Reading a nanobody interface on a bacterial single-stranded DNA-binding protein

Target, a single-stranded DNA-binding protein from Eubacteriales (possibly one domain of it): MNTVNLIGRLTKDPDISFININGESKKIAKYVLAVDRMGSKEADFILCSVIDKGAEWIENNIKKASRIGIVGSIHTSTYEKNGVSVIKTEIKVKEQYFA
Starting binder, a nanobody of 118 residues: QVQLQESGGGLVQPGGSLRLSCAASGSFSDNDLVGWYRQVPGKERELVATITGGDVTRFADSARGRFTISRGNAKNTVYLQMNNLKPEDTAVYYCWSVDLFEGGYPTWGQGTQVTVSS

Co-folded model of the target and the binder:
Amino acid sequence: MNTVNLIGRLTKDPDISFININGESKKIAKYVLAVDRMGSKEADFILCSVIDKGAEWIENNIKKASRIGIVGSIHTSTYEKNGVSVIKTEIKVKEQYFA
Amino acid sequence: QVQLQESGGGLVQPGGSLRLSCAASGSFSDNDLVGWYRQVPGKERELVATITGGDVTRFADSARGRFTISRGNAKNTVYLQMNNLKPEDTAVYYCWSVDLFEGGYPTWGQGTQVTVSS
Repeated sequence: MNTVNLIGRLTKDPDISFININGESKKIAKYVLAVDRMGSKEADFILCSVIDKGAEWIENNIKKASRIGIVGSIHTSTYEKNGVSVIKTEIKVKEQYFA
Repeated sequence: QVQLQESGGGLVQPGGSLRLSCAASGSFSDNDLVGWYRQVPGKERELVATITGGDVTRFADSARGRFTISRGNAKNTVYLQMNNLKPEDTAVYYCWSVDLFEGGYPTWGQGTQVTVSS
């Protein structure tokens, strides 16, 4: 099971772009949620992405500091940055709600 | 890779003000989280303030109401304005940044000393 539920606020306006999946151009929205830690003024900053109808919803309704809830799954990938392997963690979003 | 240089530290009397500057070797991205930590010798670094690419700010309780954080016009500088300084604000202040989209390690500056005493 790989399920994540978060409520947070966007750190800036979402990035809207297009990606190619199986020969089709699909809209993708990328954003970072600032998720408050209990008992602290610190936040966790969580990279999220969503495609198609979810991306359109983000583009049309959501801007910096918007508070939203999401349901999704954790996805990791590895890449090199300045000669060092880095693990990038992001949430592939399935559901989004105003919060 | 971004390099960070702090400036603006010094000696100030209680109740005084200082403005710290953090200059990036290039420019800060809209995807960067930029902030300030401080460290008293023998203690762990503690968060003071952060600013997002969308200018959303957060402050530690000790800084709230007395400090502000802002970006410069050229997108390569972040400022920490510290007002009504107290002796307990004495520390080395470090600028840091991290790319929130790509992740990886934060970049730290070398630090600037702030001393608040009569």

The site on the target is mostly strand. Its middle is greasy, with Val32, Ala34, Ala43, Phe45 and Leu47, and charged residues surround it: Arg9, Lys12, Lys30, Lys41, Lys64, Lys81 and Lys88 on the positive side, Asp15, Asp36 and Glu42 on the negative. Tyr79, Val84 and Val86 offer a further patch.

In the starting binder, CDR1 places Leu33 on the target's Phe45 and Asp30 on its Lys12. CDR2 bonds to the target's Thr11 through Thr52 and Gly54, while Arg58 pairs with Asp36. CDR3 lays Leu100 and Phe101 over the greasy middle. Every structure and every outcome below is a computed prediction, not a laboratory measurement. Each variant is built on the running best, which at first is the starting binder.

What does Asn31→Trp do in CDR1? The old Asn31 only grazes the target's Lys12 and Asp15, so this substitution puts a large aromatic side chain where a small polar one makes little contact.

The variant is expected to be a weaker binder, and the running best stays as it is. The model finds no clear placement for Trp31, so the contacts cannot say why.

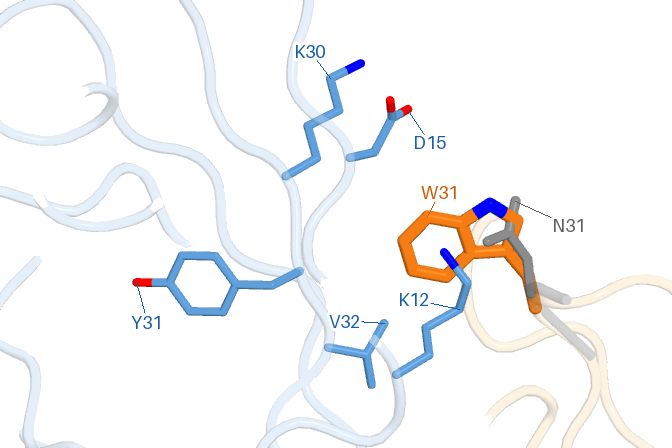
Asn31→Trp, with the old side chain in gray, the new one in orange and the target's Lys12, Asp15, Lys30, Tyr31 and Val32 in blue. These views use one predicted model apiece and draw its polar contacts as dashes; the discussion ignores those that don't recur across predictions.

Would a larger ring serve better in CDR3? Phe101 lies against the target's Lys12, Asp15, Lys30, Val32 and Leu47, and the substitution is Phe101→Trp.

About equal: the variant is expected to be neither a stronger nor a weaker binder, and Phe101 is kept. Trp101 still covers Asp15, Lys30 and Leu47 but leaves Lys12 and Val32. The extra ring size probably gains nothing that offsets those losses.

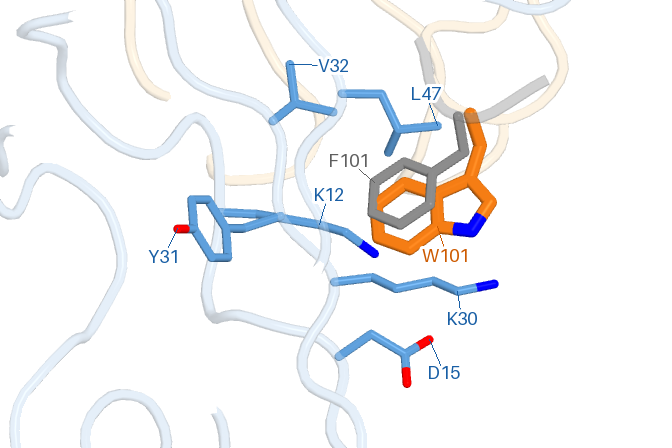
Phe101→Trp beside the target's Lys12, Asp15, Lys30, Tyr31, Val32 and Leu47.

How does CDR2 fare with Arg58→Phe? The old Arg58 forms a salt bridge with the target's Asp36 and rests on Ala43, so a charged side chain gives way to a greasy aromatic one.

This variant is expected to be a far weaker binder, and Arg58 remains. Phe58 has no dependable position in the model. Loss of the charge pairing with Asp36 is a likely contributor, since phenylalanine carries no charge.

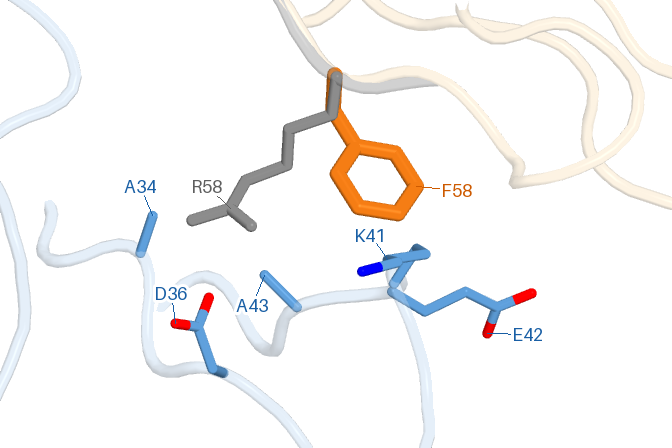
Arg58→Phe, laid onto the earlier design's pose, near the target's Ala34, Asp36, Lys41, Glu42 and Ala43.

What if four substitutions arrive together: Asn31→Trp, Val56→Leu, Arg58→Phe and Phe59→Tyr? Before them, Asn31 grazes the target's Lys12 and Asp15, Val56 grazes Thr11, Arg58 holds Asp36 and Ala43, and Phe59 lightly touches Lys41.

Together they make what is expected to be a stronger binder, and all four carry forward in the new running best. Trp31 now covers the target's Lys12, Asp15, Tyr31 and Val32, Leu56 meets Ala65, and Phe58 settles on Ala34, Ala43 and Phe45; Tyr59 still only brushes Lys41. There are costs: binder Asp61 loses its salt bridge with Lys41, and Phe101 leaves Lys12 and Val32. The added greasy contact may outweigh them. Trp31 and Phe58 each did poorly alone, but this variant does not show which partner makes the difference.

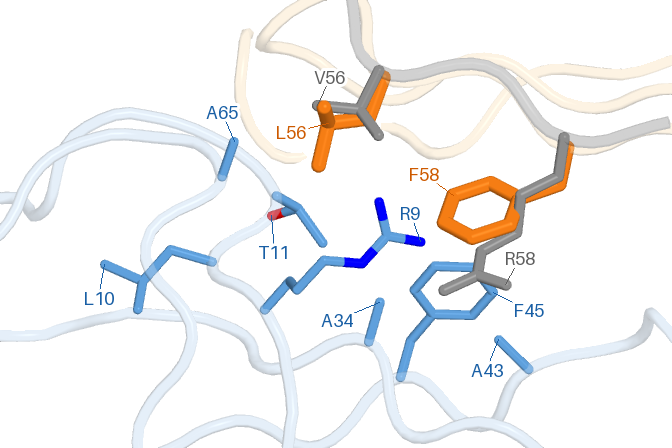
Arg58→Phe and Val56→Leu, with the target's Arg9, Leu10, Thr11, Ala34, Ala43, Phe45 and Ala65.

Can CDR1 and CDR3 be reworked at once, with Leu33→Pro, Leu100→Phe, Gly103→Arg and Gly104→Ala? The old Leu33 sits on the target's Phe45, Leu100 on Val32 and Phe45, Gly103 lightly touches Tyr79, Lys81 and Val86, and Gly104 grazes Val86.

Expect a far weaker binder; none of the four is kept. The model gives no reliable position for any of the new side chains. Arg103 would bring positive charge near the target's Lys81, which may hurt, but the blame cannot be divided among the four.

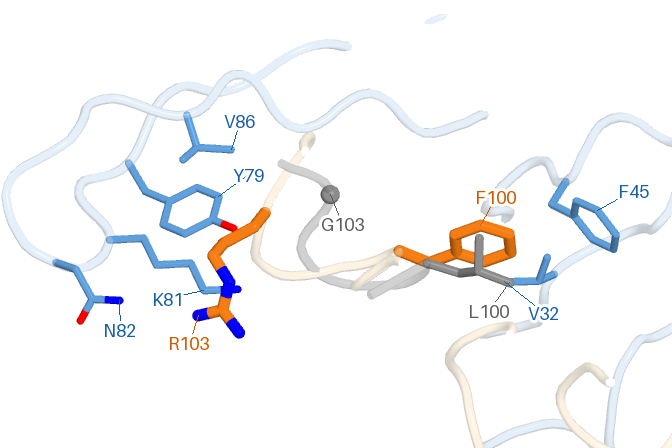
Leu100→Phe and Gly103→Arg, laid onto the earlier design's pose, near the target's Val32, Phe45, Tyr79, Lys81, Asn82 and Val86.

At the end of CDR2, what does Tyr59→Asp do? Tyr59 only brushes the target's Lys41, and aspartate would place a negative charge near that positive one.

Despite the opposite charges, the variant is expected to be a far weaker binder, and Tyr59 stays. Asp59 has no settled position. So slight an old contact does not explain so large a drop, though losing the aromatic ring may matter.

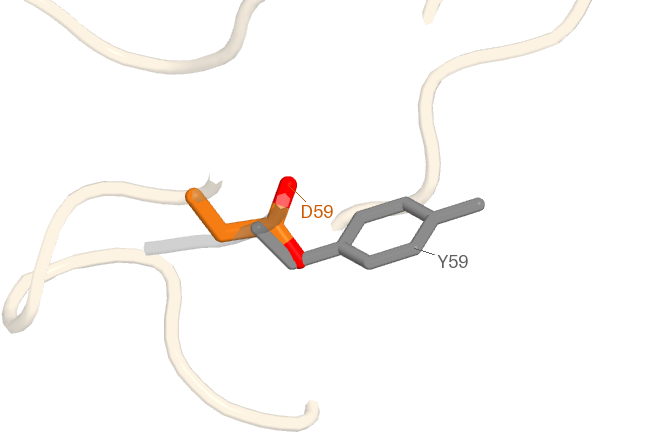
Tyr59→Asp, where no target residue lies close enough to be drawn.

Next come two substitutions, Trp31→Phe and Phe58→Gln: one trims an aromatic side chain, the other replaces one with a polar chain. How do they do? Trp31 covers the target's Lys12, Asp15, Tyr31 and Val32, and Phe58 covers Ala34, Ala43 and Phe45.

The pair is expected to be a far weaker binder than the running best, which keeps both old residues. Neither new side chain is placed with confidence. Polar Gln58 probably suits the greasy patch poorly, but the variant does not separate its effect from that of Phe31.

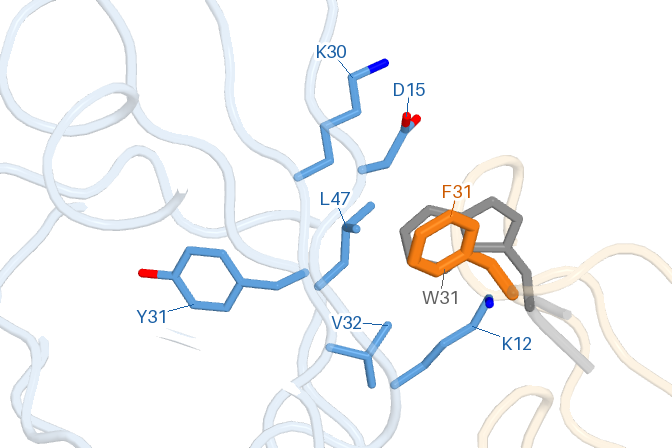
Trp31→Phe beside the target's Lys12, Asp15, Lys30, Tyr31, Val32 and Leu47.

Back in CDR3, what does one added hydroxyl do in Phe101→Tyr? In the running best, Phe101 rests on the target's Lys30 and Leu47.

With Tyr101 the nanobody is expected to be a stronger binder, and the substitution joins the running best. The new side chain keeps both contacts and adds a hydrogen bond to Lys30. That polar gain on top of the retained packing is the likely reason.

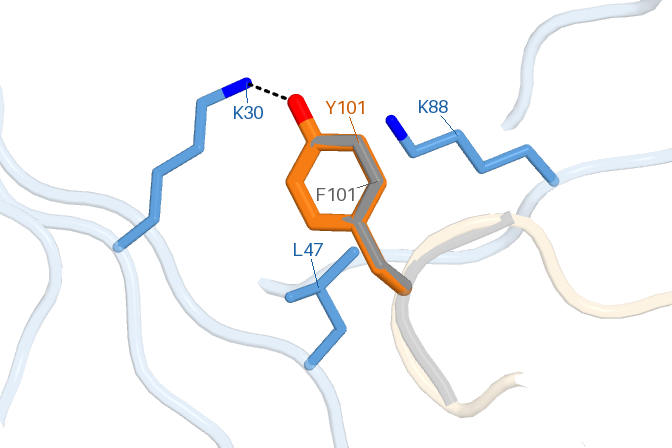
Phe101→Tyr with the target's Lys30, Leu47 and Lys88.

Does the shape of a greasy side chain matter at the neighboring position? Leu100 touches the target's Val32 and Phe45, and Leu100→Ile preserves its size and greasiness but moves the branch.

The variant is expected to be a weaker binder, so Leu100 remains. Ile100 keeps Val32 but loses Phe45, the probable cause. Elsewhere, binder Thr50 reaches Phe45, Leu56 shifts from Arg9 to Thr11, and Tyr101 gains a backbone hydrogen bond to Lys88, but these changes do not seem to compensate.

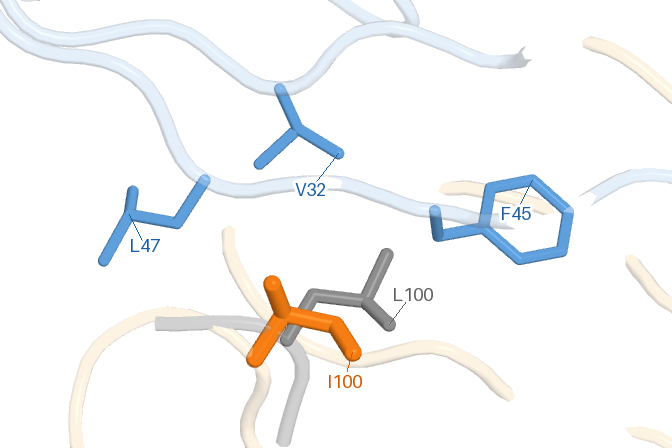
Leu100→Ile near the target's Val32, Phe45 and Leu47.

What does Phe58→Asn do on its own? Phe58 covers the target's Ala34, Ala43 and Phe45, and asparagine is both smaller and polar.

A far weaker binder is expected, and Phe58 is retained. The side chain of Asn58 does form a hydrogen bond to the backbone of the target's Lys41, but the three greasy contacts go. Binder Trp31 also leaves Lys30, and Asp61 leaves Lys41. One polar bond probably cannot replace that greasy cover.

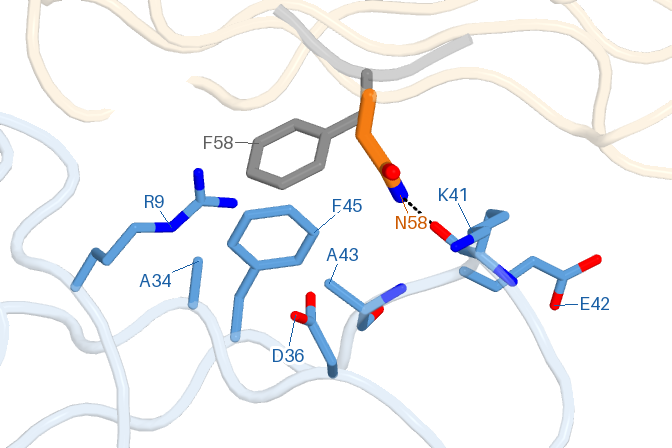
Phe58→Asn among the target's Arg9, Ala34, Asp36, Lys41, Glu42, Ala43 and Phe45.

Is the ring at position 101 needed, or only its polar group? Tyr101 hydrogen-bonds to the target's Lys30 and rests on Lys30 and Leu47; the substitution is Tyr101→Asn.

Neither stronger nor weaker: the variant is expected to be an equal binder, and Tyr101 stays. Asn101 keeps the bond to Lys30 and adds one from its backbone to Lys88, while binder Trp31 moves from the target's Tyr31 onto Leu47. These gains plausibly balance the packing lost with the ring.

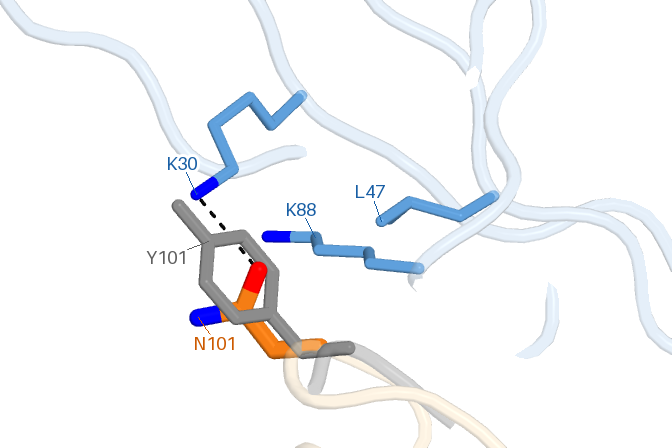
Tyr101→Asn with the target's Lys30, Leu47 and Lys88.

What follows from pairing Trp31→Asn, which restores the starting residue, with Gly104→Phe in CDR3? Trp31 covers the target's Lys12, Asp15, Lys30, Tyr31 and Val32, while Gly104 barely reaches Val86.

This variant is expected to be a far stronger binder, and it becomes the running best with both substitutions. Asn31 again only grazes Lys12 and Asp15, and Phe104 lightly touches Val86 and Ile87. The larger shift is in binder Tyr101, which now also covers Lys12, Tyr31 and Val32. Removing bulky Trp31 may free that surface, though the two substitutions are not separated. Asp61 loses contact with Lys41, and Glu102 loses its backbone hydrogen bond to Tyr79.

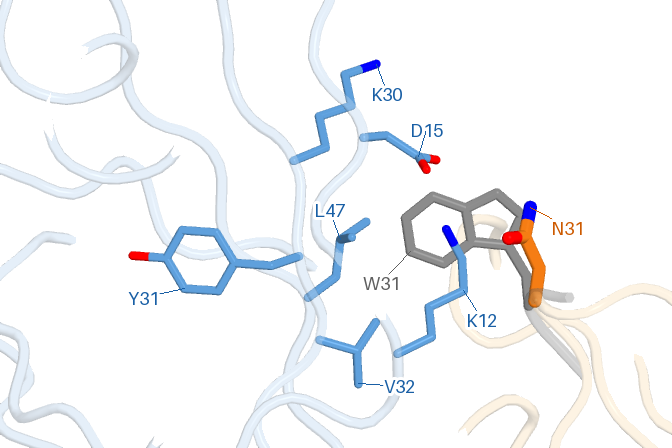
Trp31→Asn beside the target's Lys12, Asp15, Lys30, Tyr31, Val32 and Leu47.

How much now rests on the side chain at 101? Tyr101 covers the target's Lys12, Lys30, Tyr31, Val32 and Leu47, and its backbone bonds to Lys88. Tyr101→Gly removes the side chain altogether.

The result is expected to be a far weaker binder, and Tyr101 is kept. Gly101 has no certain position. Glycine has no side chain to cover those five residues, which is the likely cause.

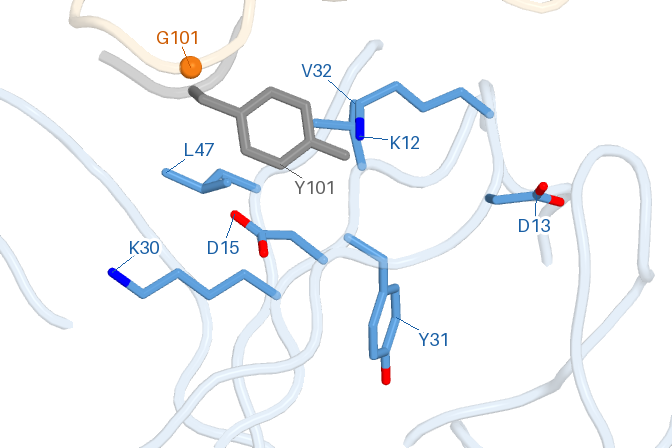
Tyr101→Gly near the target's Lys12, Asp13, Asp15, Lys30, Tyr31, Val32 and Leu47.

Does position 59 use its hydroxyl? Tyr59 meets the target's Lys41 through a hydrogen bond between the two backbones, and Tyr59→Phe removes only the hydroxyl.

The two are expected to be equal binders, so Tyr59 stays. Phe59 makes the same backbone bond, and the hydroxyl therefore seems dispensable.

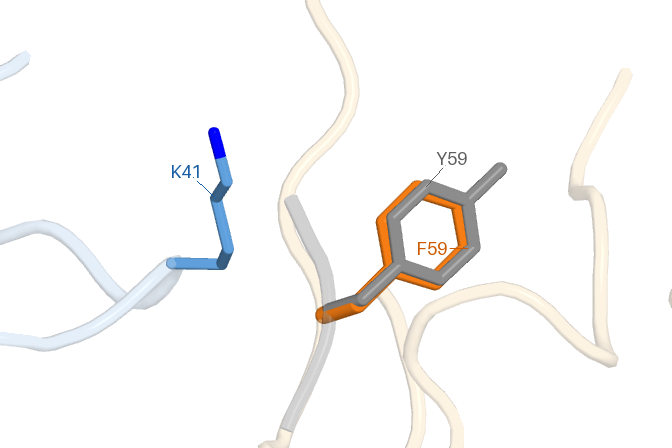
Tyr59→Phe with the target's Lys41.

What does a positive charge do at position 56? Leu56 rests on the target's Arg9, and the substitution is Leu56→Arg.

The variant is expected to be a far weaker binder, leaving Leu56 in place. No trustworthy position emerges for Arg56. Repulsion from Arg9, which has the same charge, is a reasonable inference.

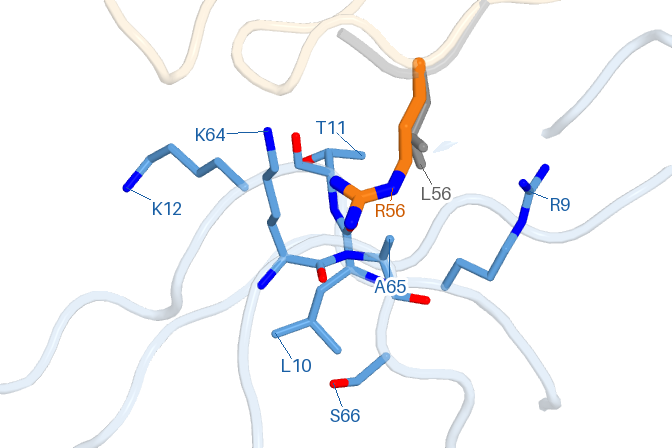
Leu56→Arg, laid onto the earlier design's pose, near the target's Arg9, Leu10, Thr11, Lys12, Lys64, Ala65 and Ser66.

Can two CDR3 aromatics be altered together, with Phe104→Ile and Tyr105→Phe? Phe104 lightly touches the target's Val86 and Ile87, while Tyr105 lies on Lys81, Val84 and Val86.

The pair is expected to be a far weaker binder, and both old residues stay. Ile104 holds no lasting contact, Phe105 keeps Lys81 and Val86 but not Val84, and Glu102 loses its hydrogen bond to Tyr79. Reduced contact fits the drop, but the two substitutions cannot be told apart.

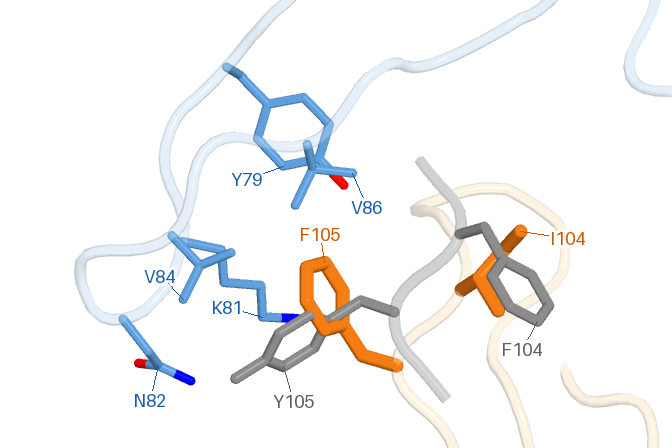
Tyr105→Phe and Phe104→Ile with the target's Tyr79, Lys81, Asn82, Val84 and Val86.

And what of Tyr59→Asn with Glu102→Pro? Tyr59 shares its backbone bond with the target's Lys41, and Glu102 hydrogen-bonds to Tyr79.

Here too a far weaker binder is expected, and neither substitution is adopted. Both new residues lack a clear position. Proline cannot supply glutamate's polar side chain, a possible part of the loss, but the shares of the two are unknown.

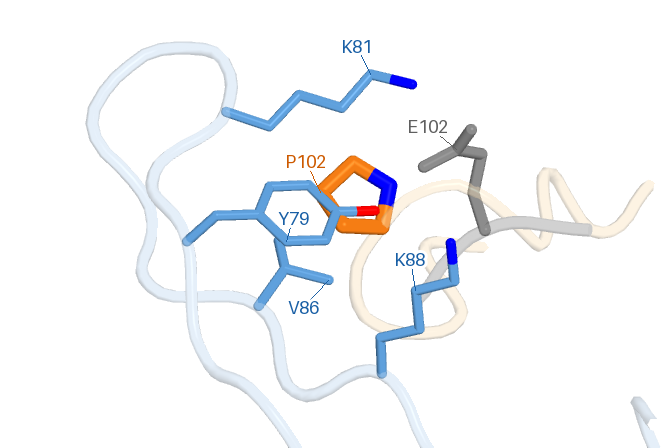
Glu102→Pro, laid onto the earlier design's pose, near the target's Tyr79, Lys81, Val86 and Lys88.

The overall best is the variant that brought in Asn31 and Phe104. Against the starting binder it carries Val56→Leu, Arg58→Phe, Phe59→Tyr, Phe101→Tyr and Gly104→Phe, and it is expected to be a far stronger binder.

Final binder: QVQLQESGGGLVQPGGSLRLSCAASGSFSDNDLVGWYRQVPGKERELVATITGGDLTFYADSARGRFTISRGNAKNTVYLQMNNLKPEDTAVYYCWSVDLYEGFYPTWGQGTQVTVSS

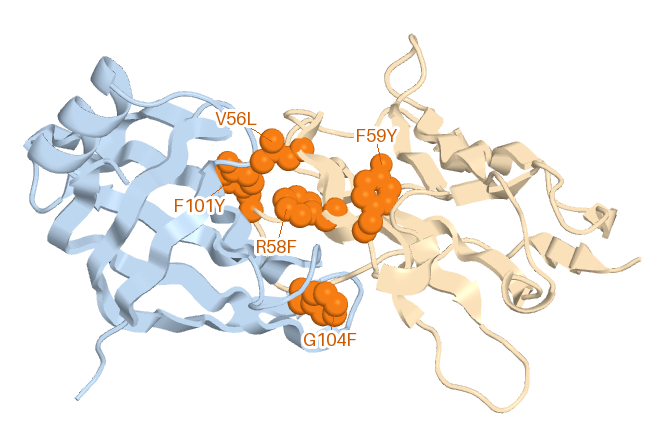
The whole final complex, with the target in pale blue, the binder in pale orange and the side chains that differ from the start as orange spheres.

What, then, does this target want from a binder? The predictions favor greasy side chains over its middle. Position 58 suits phenylalanine on Ala34, Ala43 and Phe45, but only in the reworked setting, since the same residue fails alone in the starting binder; polar replacements do poorly. Position 100 suits leucine, which reaches both Val32 and Phe45.

Position 101 favors a side chain that can bond to Lys30. Tyrosine does this and, in the final binder, also covers much surface; asparagine matched it in an earlier setting, but glycine is to be avoided. Position 59 favors an aromatic ring, with or without a hydroxyl, and not aspartate. Position 56 suits leucine, and a positive charge beside Arg9 is best avoided.

Other lessons are looser because substitutions came together. Phenylalanine at 104, tyrosine at 105 and glutamate at 102 all belong to the best predicted interface, but none has been tested alone. At 31, tryptophan helps only in company, and the best binder does without it. A side chain's value here depends on its neighbors.